Substitutions in a minibinder for a molybdopterin dinucleotide-binding domain protein

The target is a bacterial molybdopterin dinucleotide-binding domain-containing protein.

Target sequence: MNPLGGEKSSPIPIVIITYKDLFLWAARYKSVSDVDYERRAAQISLSADDLKSLGIDDSAQVRLANEFGSIVVQAKLDPRCPKGFGFMPRSRLTNRLTNYDPTRAKNPNFKRIEVTVEPVS

Starting minibinder: GSVEYEFRVSDDFYARARVENGYLNIEVREDGRTRSVSIPVSEFGFDLESDYDEEFWNDIIGFILQGFDEDATEEDIQEALENVRIILR

Here is the predicted structure of the unmutated complex.
Amino acid sequence: MNPLGGEKSSPIPIVIITYKDLFLWAARYKSVSDVDYERRAAQISLSADDLKSLGIDDSAQVRLANEFGSIVVQAKLDPRCPKGFGFMPRSRLTNRLTNYDPTRAKNPNFKRIEVTVEPVS
Amino acid sequence: GSVEYEFRVSDDFYARARVENGYLNIEVREDGRTRSVSIPVSEFGFDLESDYDEEFWNDIIGFILQGFDEDATEEDIQEALENVRIILR
């Protein structure tokens, strides 16, 4: 039978620092397929310490979640990223982890987003 | 001279970065409006003059611009600068 029941790591808290990705930002002015947009947007940079705590390599999928929602993205190692933080481009995906409201004339820029992170696979 | 970098999509959508006289100057054109920001290089604690590639410049511009919305408060600007320091060191 499956021996793995107690082996999984707990979700870890991460503060996502967002940035404006110039390619995603420029997508307003040129045709970009939904696949290409999501591939670029659906990544989170994490520290080596946090990848180790999660028991994953870079390129593994992780679930990011908070009270507003959850998304699945690909983790990657970034040597510049401190433990407890993650870097992500601001996008339609990160909006799902916030109280973003598209009917509002102005939304906050959501420079930092608090989430828990856990492996998907 | 000075270090210059430009990301240009059109005459109505571009970002320029220039390091000159100890300042990082960023000019952005979007939606019929041009805005700029000037930040002392000393606030970053590193040398911006030579070996950085296009991807590095895109990252710097992207973190700075995240904090410089039209209605940004002084607190928003300081938070963005702190975030830039984290990504750069």

The structures described here are computed, and so is every change in binding: a model predicts them, and nobody has measured them.

1. The starting design is the first template. In its first helix, Gly62 shares a backbone-to-backbone hydrogen bond with the target's Lys20, and in the loop after that helix, Asp69 hydrogen-bonds to the target's Asn109. I'm tempted to drop the mutant with glutamine in place of Gly62 and tryptophan in place of Asp69. Would that mean missing a better binder? No, drop it; predicted binding declines by a large margin, and the template stays. The model gives no dependable picture of the new contacts. A likely reason is size: both new side chains are much bulkier than the ones they replace, though the pair can't be separated.

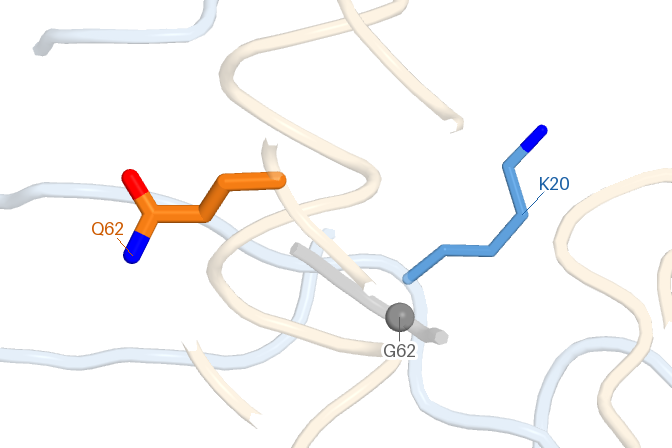
Glutamine in place of Gly62, laid onto the earlier design's pose, with the old residue gray, the new one orange and the target's Lys20 blue. In every panel, a dashed line is a polar contact in that particular model; the description keeps to bonds found in a majority of the models.

2. On the first strand, Phe7 rests against the target's Leu22 and Ala26. On the second helix, Asn83 touches the target's Ile17 and hydrogen-bonds to its Arg112. Is the mutant with leucine in place of Phe7 and methionine in place of Asn83 an improvement over the template? No, it's a step backward in the predictions, so the template is unchanged. The new contacts can't be read with confidence. Methionine can't replace the polar group that Asn83 offers Arg112, which may be part of the cost; the share due to Leu7 is unknown.

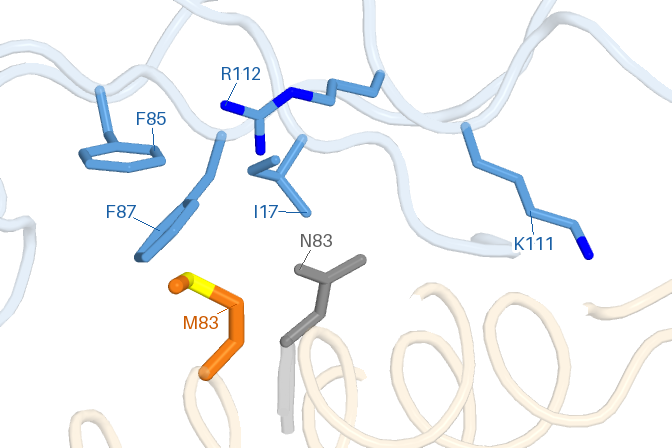
Methionine in place of Asn83, near the target's Ile17, Phe85, Phe87, Lys111 and Arg112.

3. Phe13, on the second strand, sits against the target's Trp25, Ala26 and Tyr29. Asp71, in the loop between the helices, forms a salt bridge with the target's Lys106. Does the mutant with tyrosine in place of Phe13 and valine in place of Asp71 bring about stronger binding? No, the model expects weaker binding, and the template remains. Its new contacts are too uncertain to describe. Valine has no charge to offer Lys106, a plausible loss, but the tyrosine may matter as well.

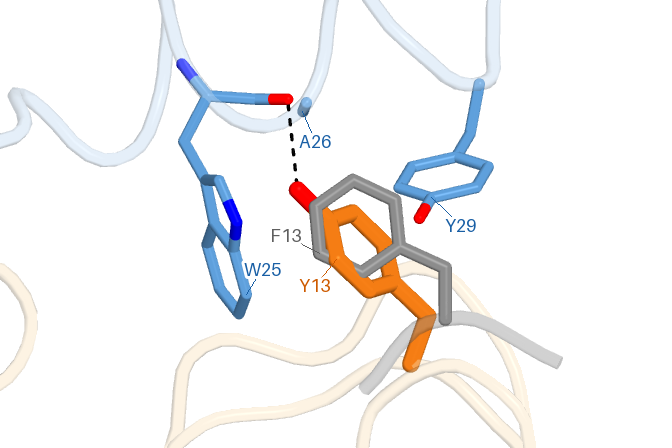
Tyrosine in place of Phe13, near the target's Trp25, Ala26 and Tyr29.

4. Ile87, late in the second helix, touches the target's own Phe87. Arg89, in the tail beyond it, only grazes the target's Arg80. What happens to binding in the mutant with phenylalanine in place of Ile87 and glutamine in place of Arg89? It is predicted to go up, and both substitutions are carried forward into the template. The binder's new Phe87 reaches the target's Arg80 as well as its Phe87, while Gln89 makes no lasting contact. The larger aromatic ring probably helps by covering more surface. Removing a positive charge near Arg80 could help too, and the two effects aren't separated.

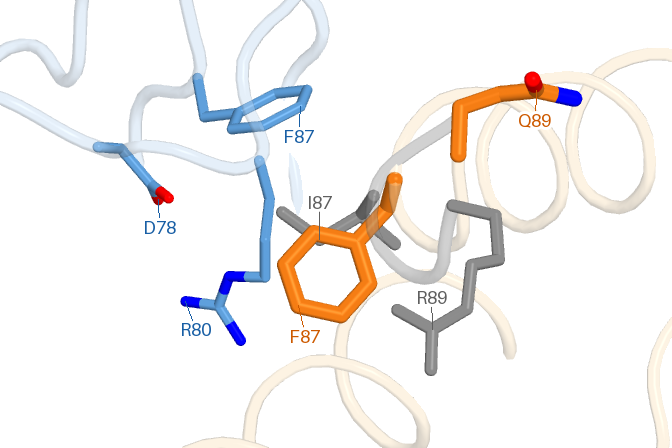
Phenylalanine in place of Ile87 and glutamine in place of Arg89, near the target's Asp78, Arg80 and Phe87.

5. Glu30, on the third strand, hydrogen-bonds to the target's Trp25, lies against it, and forms a salt bridge with the target's Arg28. I'm tempted to drop the mutant with aspartate in place of Glu30. Would that mean missing a better binder? Yes, keep it; it is predicted to bind far better, and Asp30 joins the template. Asp30 gives up the salt bridge but hydrogen-bonds to both Trp25 and Tyr29. Nearby, Asp12 now meets Tyr29 and Ala15 meets Leu22, while Asp31 loses a hydrogen bond to Tyr29. The shorter acid seems to suit this spot better, perhaps because it engages both aromatic residues.

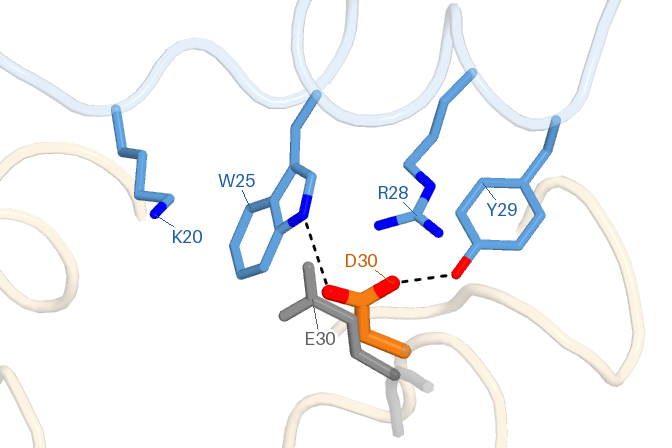
Aspartate in place of Glu30, near the target's Lys20, Trp25, Arg28 and Tyr29.

6. Asp30 now bonds to the target's Trp25 and Tyr29, and the binder's Phe87 covers the target's Arg80 and Phe87. Is the mutant with valine in place of both Asp30 and Phe87 an improvement over the template? No, it's a large step backward by prediction, and the template stands. Val30 still touches Trp25 and Tyr29 but has no hydrogen bonds to them, and Val87 no longer reaches Arg80. Asp31 also loses its salt bridge with Arg28 and its backbone hydrogen bond to Tyr29. Lost polarity at one site and lost size at the other are both likely causes.

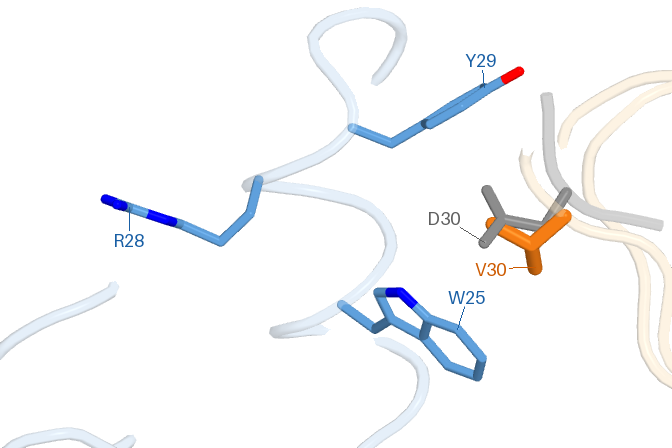
Valine in place of Asp30, near the target's Trp25, Arg28 and Tyr29.

7. Phe13 still lies against the target's Trp25, Ala26 and Tyr29. Phe63, in the middle of the first helix, touches the target's Ile17, Thr18, Tyr19 and Phe87. Does the mutant with histidine in place of Phe13 and isoleucine in place of Phe63 bring about stronger binding? No, predicted binding weakens greatly, so neither substitution is kept. His13 loses Ala26, and Ile63 keeps only Ile17 and Phe87. Both new side chains are smaller than phenylalanine, which fits the reduced contact, but this mutant can't say which one costs more.

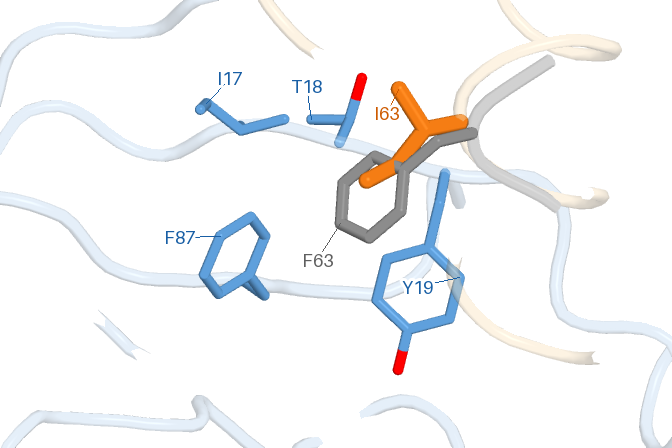
Isoleucine in place of Phe63, near the target's Ile17, Thr18, Tyr19 and Phe87.

8. Asp12, in the loop between the first two strands, touches the target's Tyr29. Ile60, on the first helix, has no steady contact with the target. What happens to binding in the mutant with glutamate in place of Asp12 and leucine in place of Ile60? It likely goes up, according to the model, and both substitutions enter the template. Yet Glu12 touches the same Tyr29, and Leu60 still touches nothing on the target. The contacts don't explain the gain, nor do they show which substitution brings it.

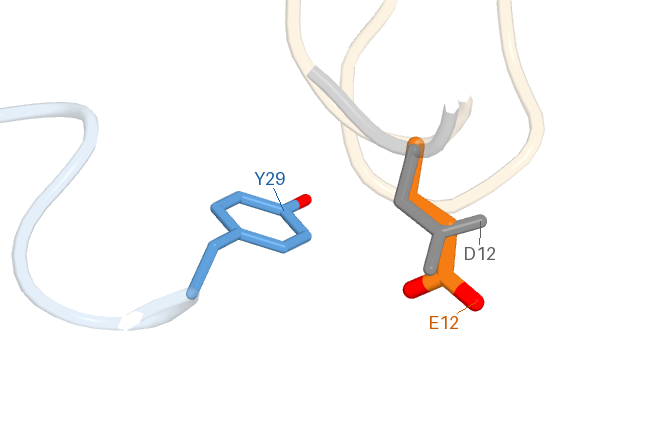
Glutamate in place of Asp12, near the target's Tyr29.

9. Glu49, in a loop, has no steady contact with the target. Asp59, on the first helix, sits near the target's Asp78, a like charge. I'm tempted to drop the mutant with proline in place of Glu49 and arginine in place of Asp59. Would that mean missing a better binder? No, drop it; binding is predicted to decline, and the template stays. Arg59 does gain a salt bridge with Asp78 and hydrogen bonds to Tyr19 and Ser45, but it also lies near the like-charged Lys76. Meanwhile Gln66 loses its hydrogen bonds to Asn109, which may outweigh the gains. Pro49 only grazes Arg80.

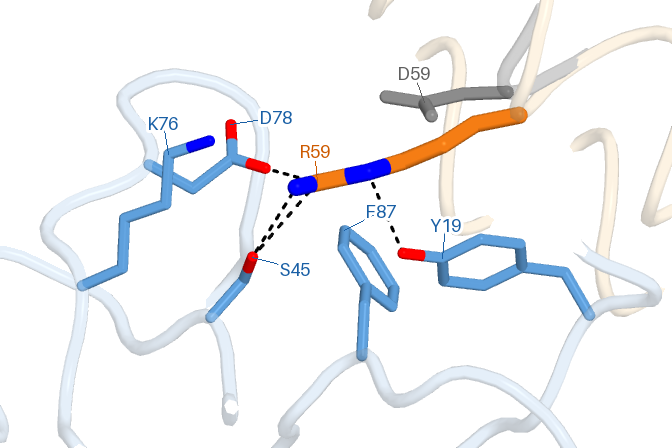
Arginine in place of Asp59, near the target's Tyr19, Ser45, Lys76, Asp78 and Phe87.

10. Phe56, early in the first helix, covers the target's Arg80, and Asp59 faces Asp78 as before. Is the mutant with glutamine in place of Phe56 and arginine in place of Asp59 an improvement over the template? No, it's modelled as a large step backward, and nothing is carried forward. Gln56 still touches Arg80. Arg59 again pairs with Asp78 and bonds to Ser45, with Lys76 close by, and Gln66 again loses its hydrogen bonds to Asn109. That loss probably contributes, though the two substitutions remain entangled.

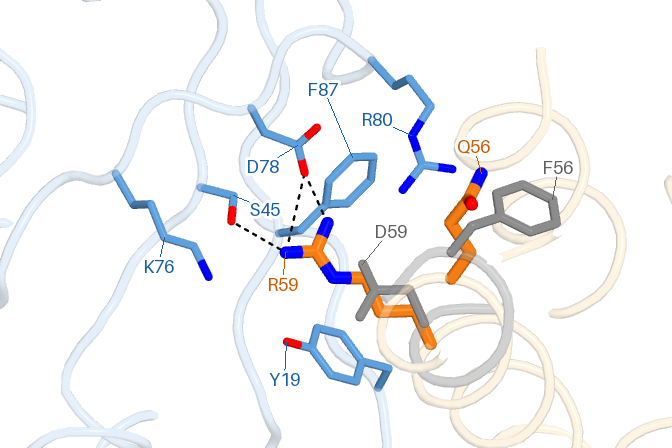
Arginine in place of Asp59 and glutamine in place of Phe56, near the target's Tyr19, Ser45, Lys76, Asp78, Arg80 and Phe87.

11. Glu20, on the second strand, makes no steady contact with the target, and Asp59 is still beside Asp78. Does the mutant with serine in place of Glu20 and arginine in place of Asp59 bring about stronger binding? No, binding is expected to weaken, and the template is unchanged. Ser20 touches nothing on the target. Arg59 forms its salt bridge with Asp78, but Gln66 exchanges its bonds to Asn109 for one to the backbone of Thr18. That exchange may explain the decline, though an indirect effect of Ser20 can't be excluded.

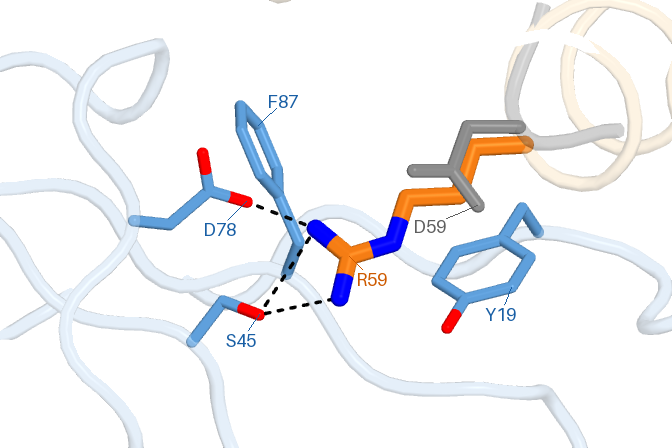
Arginine in place of Asp59, near the target's Tyr19, Ser45, Asp78 and Phe87.

12. Asp59 lies near Asp78, and Phe63 touches the target's Ile17, Thr18, Tyr19 and Phe87. What happens to binding in the mutant with arginine in place of Asp59 and isoleucine in place of Phe63? It likely stays about where it was, by prediction, and the template is kept. Arg59 pairs with Asp78 and touches Tyr19 and Phe87, while Ile63 keeps only Ile17 and Phe87. Gln66 loses its side-chain hydrogen bonds to Asn109 but keeps the one from its backbone. Gains at Arg59 may roughly balance losses elsewhere.

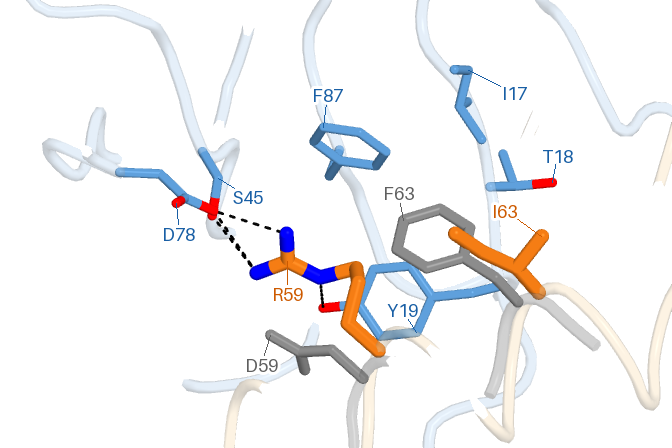
Isoleucine in place of Phe63 and arginine in place of Asp59, near the target's Ile17, Thr18, Tyr19, Ser45, Asp78 and Phe87.

13. Phe56 covers the target's Arg80, and this time it is changed alone. I'm tempted to drop the mutant with glutamine in place of Phe56. Would that mean missing a better binder? No, drop it; the model predicts weaker binding, and Phe56 stays in the template. Gln56 hardly reaches Arg80, although Asp59 turns from its like-charged neighbor Asp78 to a salt bridge with Arg80. That new bridge evidently doesn't make up the difference. The likely loss is the broad aromatic surface that phenylalanine lays against Arg80.

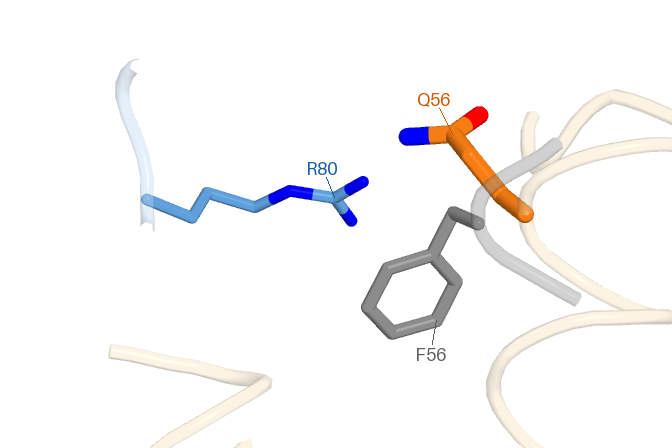
Glutamine in place of Phe56, near the target's Arg80.

14. Phe63, touching Ile17, Thr18, Tyr19 and Phe87 on the target, is also changed alone. Is the mutant with isoleucine in place of Phe63 an improvement over the template? No, it's predicted to be a large step backward, so Phe63 stays. Ile63 loses Thr18, and the binder's Phe87 loses its contact with Arg80. A smaller side chain without a ring probably fills this site less well. Because the same substitution came out level alongside Arg59, the arginine may offset some of the loss.

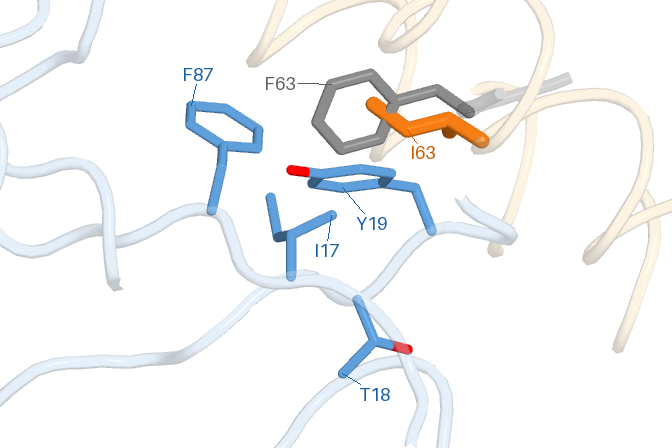
Isoleucine in place of Phe63, near the target's Ile17, Thr18, Tyr19 and Phe87.

15. Glu49 has no steady contact with the target, and Phe63 makes its usual four. Does the mutant with proline in place of Glu49 and isoleucine in place of Phe63 bring about stronger binding? No, predicted binding weakens by a wide margin, and the template holds. Pro49 touches nothing steadily, and Ile63 is left with Tyr19 and Phe87. Gln66 gives up Asn109 for the backbone of Thr18. The smaller residue at 63 is the likelier cause, since it has a large predicted cost by itself.

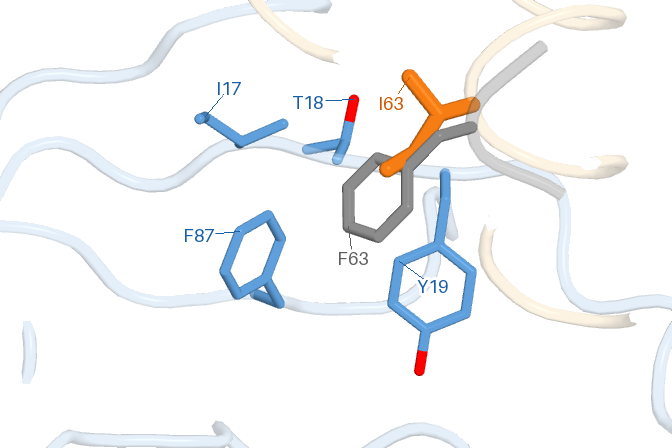
Isoleucine in place of Phe63, near the target's Ile17, Thr18, Tyr19 and Phe87.

16. In the current template, Phe7 touches the target's Leu22 and Phe23, and Gln89 has come to rest on its Pro82. What happens to binding in the mutant with valine in place of Phe7 and methionine in place of Gln89? It likely goes down, the model says, and the template is unchanged. Val7 keeps Leu22 but loses Phe23, while Met89 still meets Pro82. Glu12, Phe13 and Ala15 each lose a contact too. The smaller side chain at 7 is a plausible cause, though methionine's part isn't isolated.

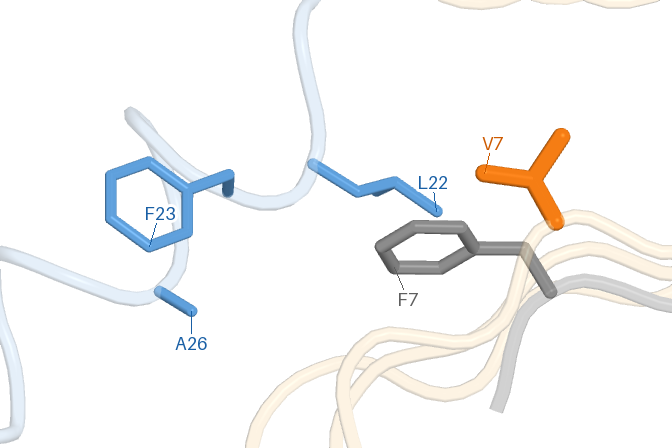
Valine in place of Phe7, near the target's Leu22, Phe23 and Ala26.

The best design is therefore the template as it stood after the eighth mutant. It carries Glu12, Asp30, Leu60, Phe87 and Gln89, and is predicted to bind far better than the starting design.

Final design: GSVEYEFRVSDEFYARARVENGYLNIEVRDDGRTRSVSIPVSEFGFDLESDYDEEFWNDLIGFILQGFDEDATEEDIQEALENVRIFLQ

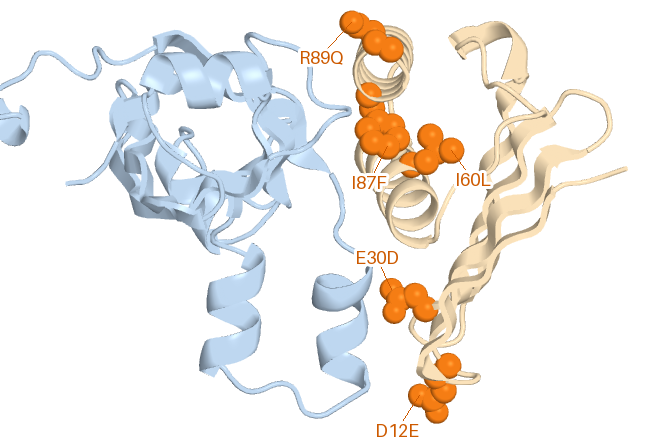
The whole final complex, with the target pale blue, the binder pale orange, and the side chains that differ from the start shown as orange spheres.

What, then, does this target want from a binder? The predictions favor aromatic side chains over its greasy patches. Phe63 belongs against Ile17, Thr18, Tyr19 and Phe87, and Phe56 against Arg80; each has a single-substitution mutant behind it. Phenylalanine also looks best at 7, 13 and 87, though every test there came with a second change. Position 30 wants a short acid that bonds to Trp25 and Tyr29: aspartate beats glutamate on its own, and valine fares badly in a pair. Gln66 appears worth protecting for its bonds to Asn109. Acids at 71, 76 and 79 suit the target's Lys106 and Lys111, but only 71 was tested, and not alone. Arginine at 59 stays unresolved, because it answers Asp78 but was never tried by itself. Best avoided are smaller residues at 63, loss of the ring at 56, and, more tentatively, bulk at 62 and 69.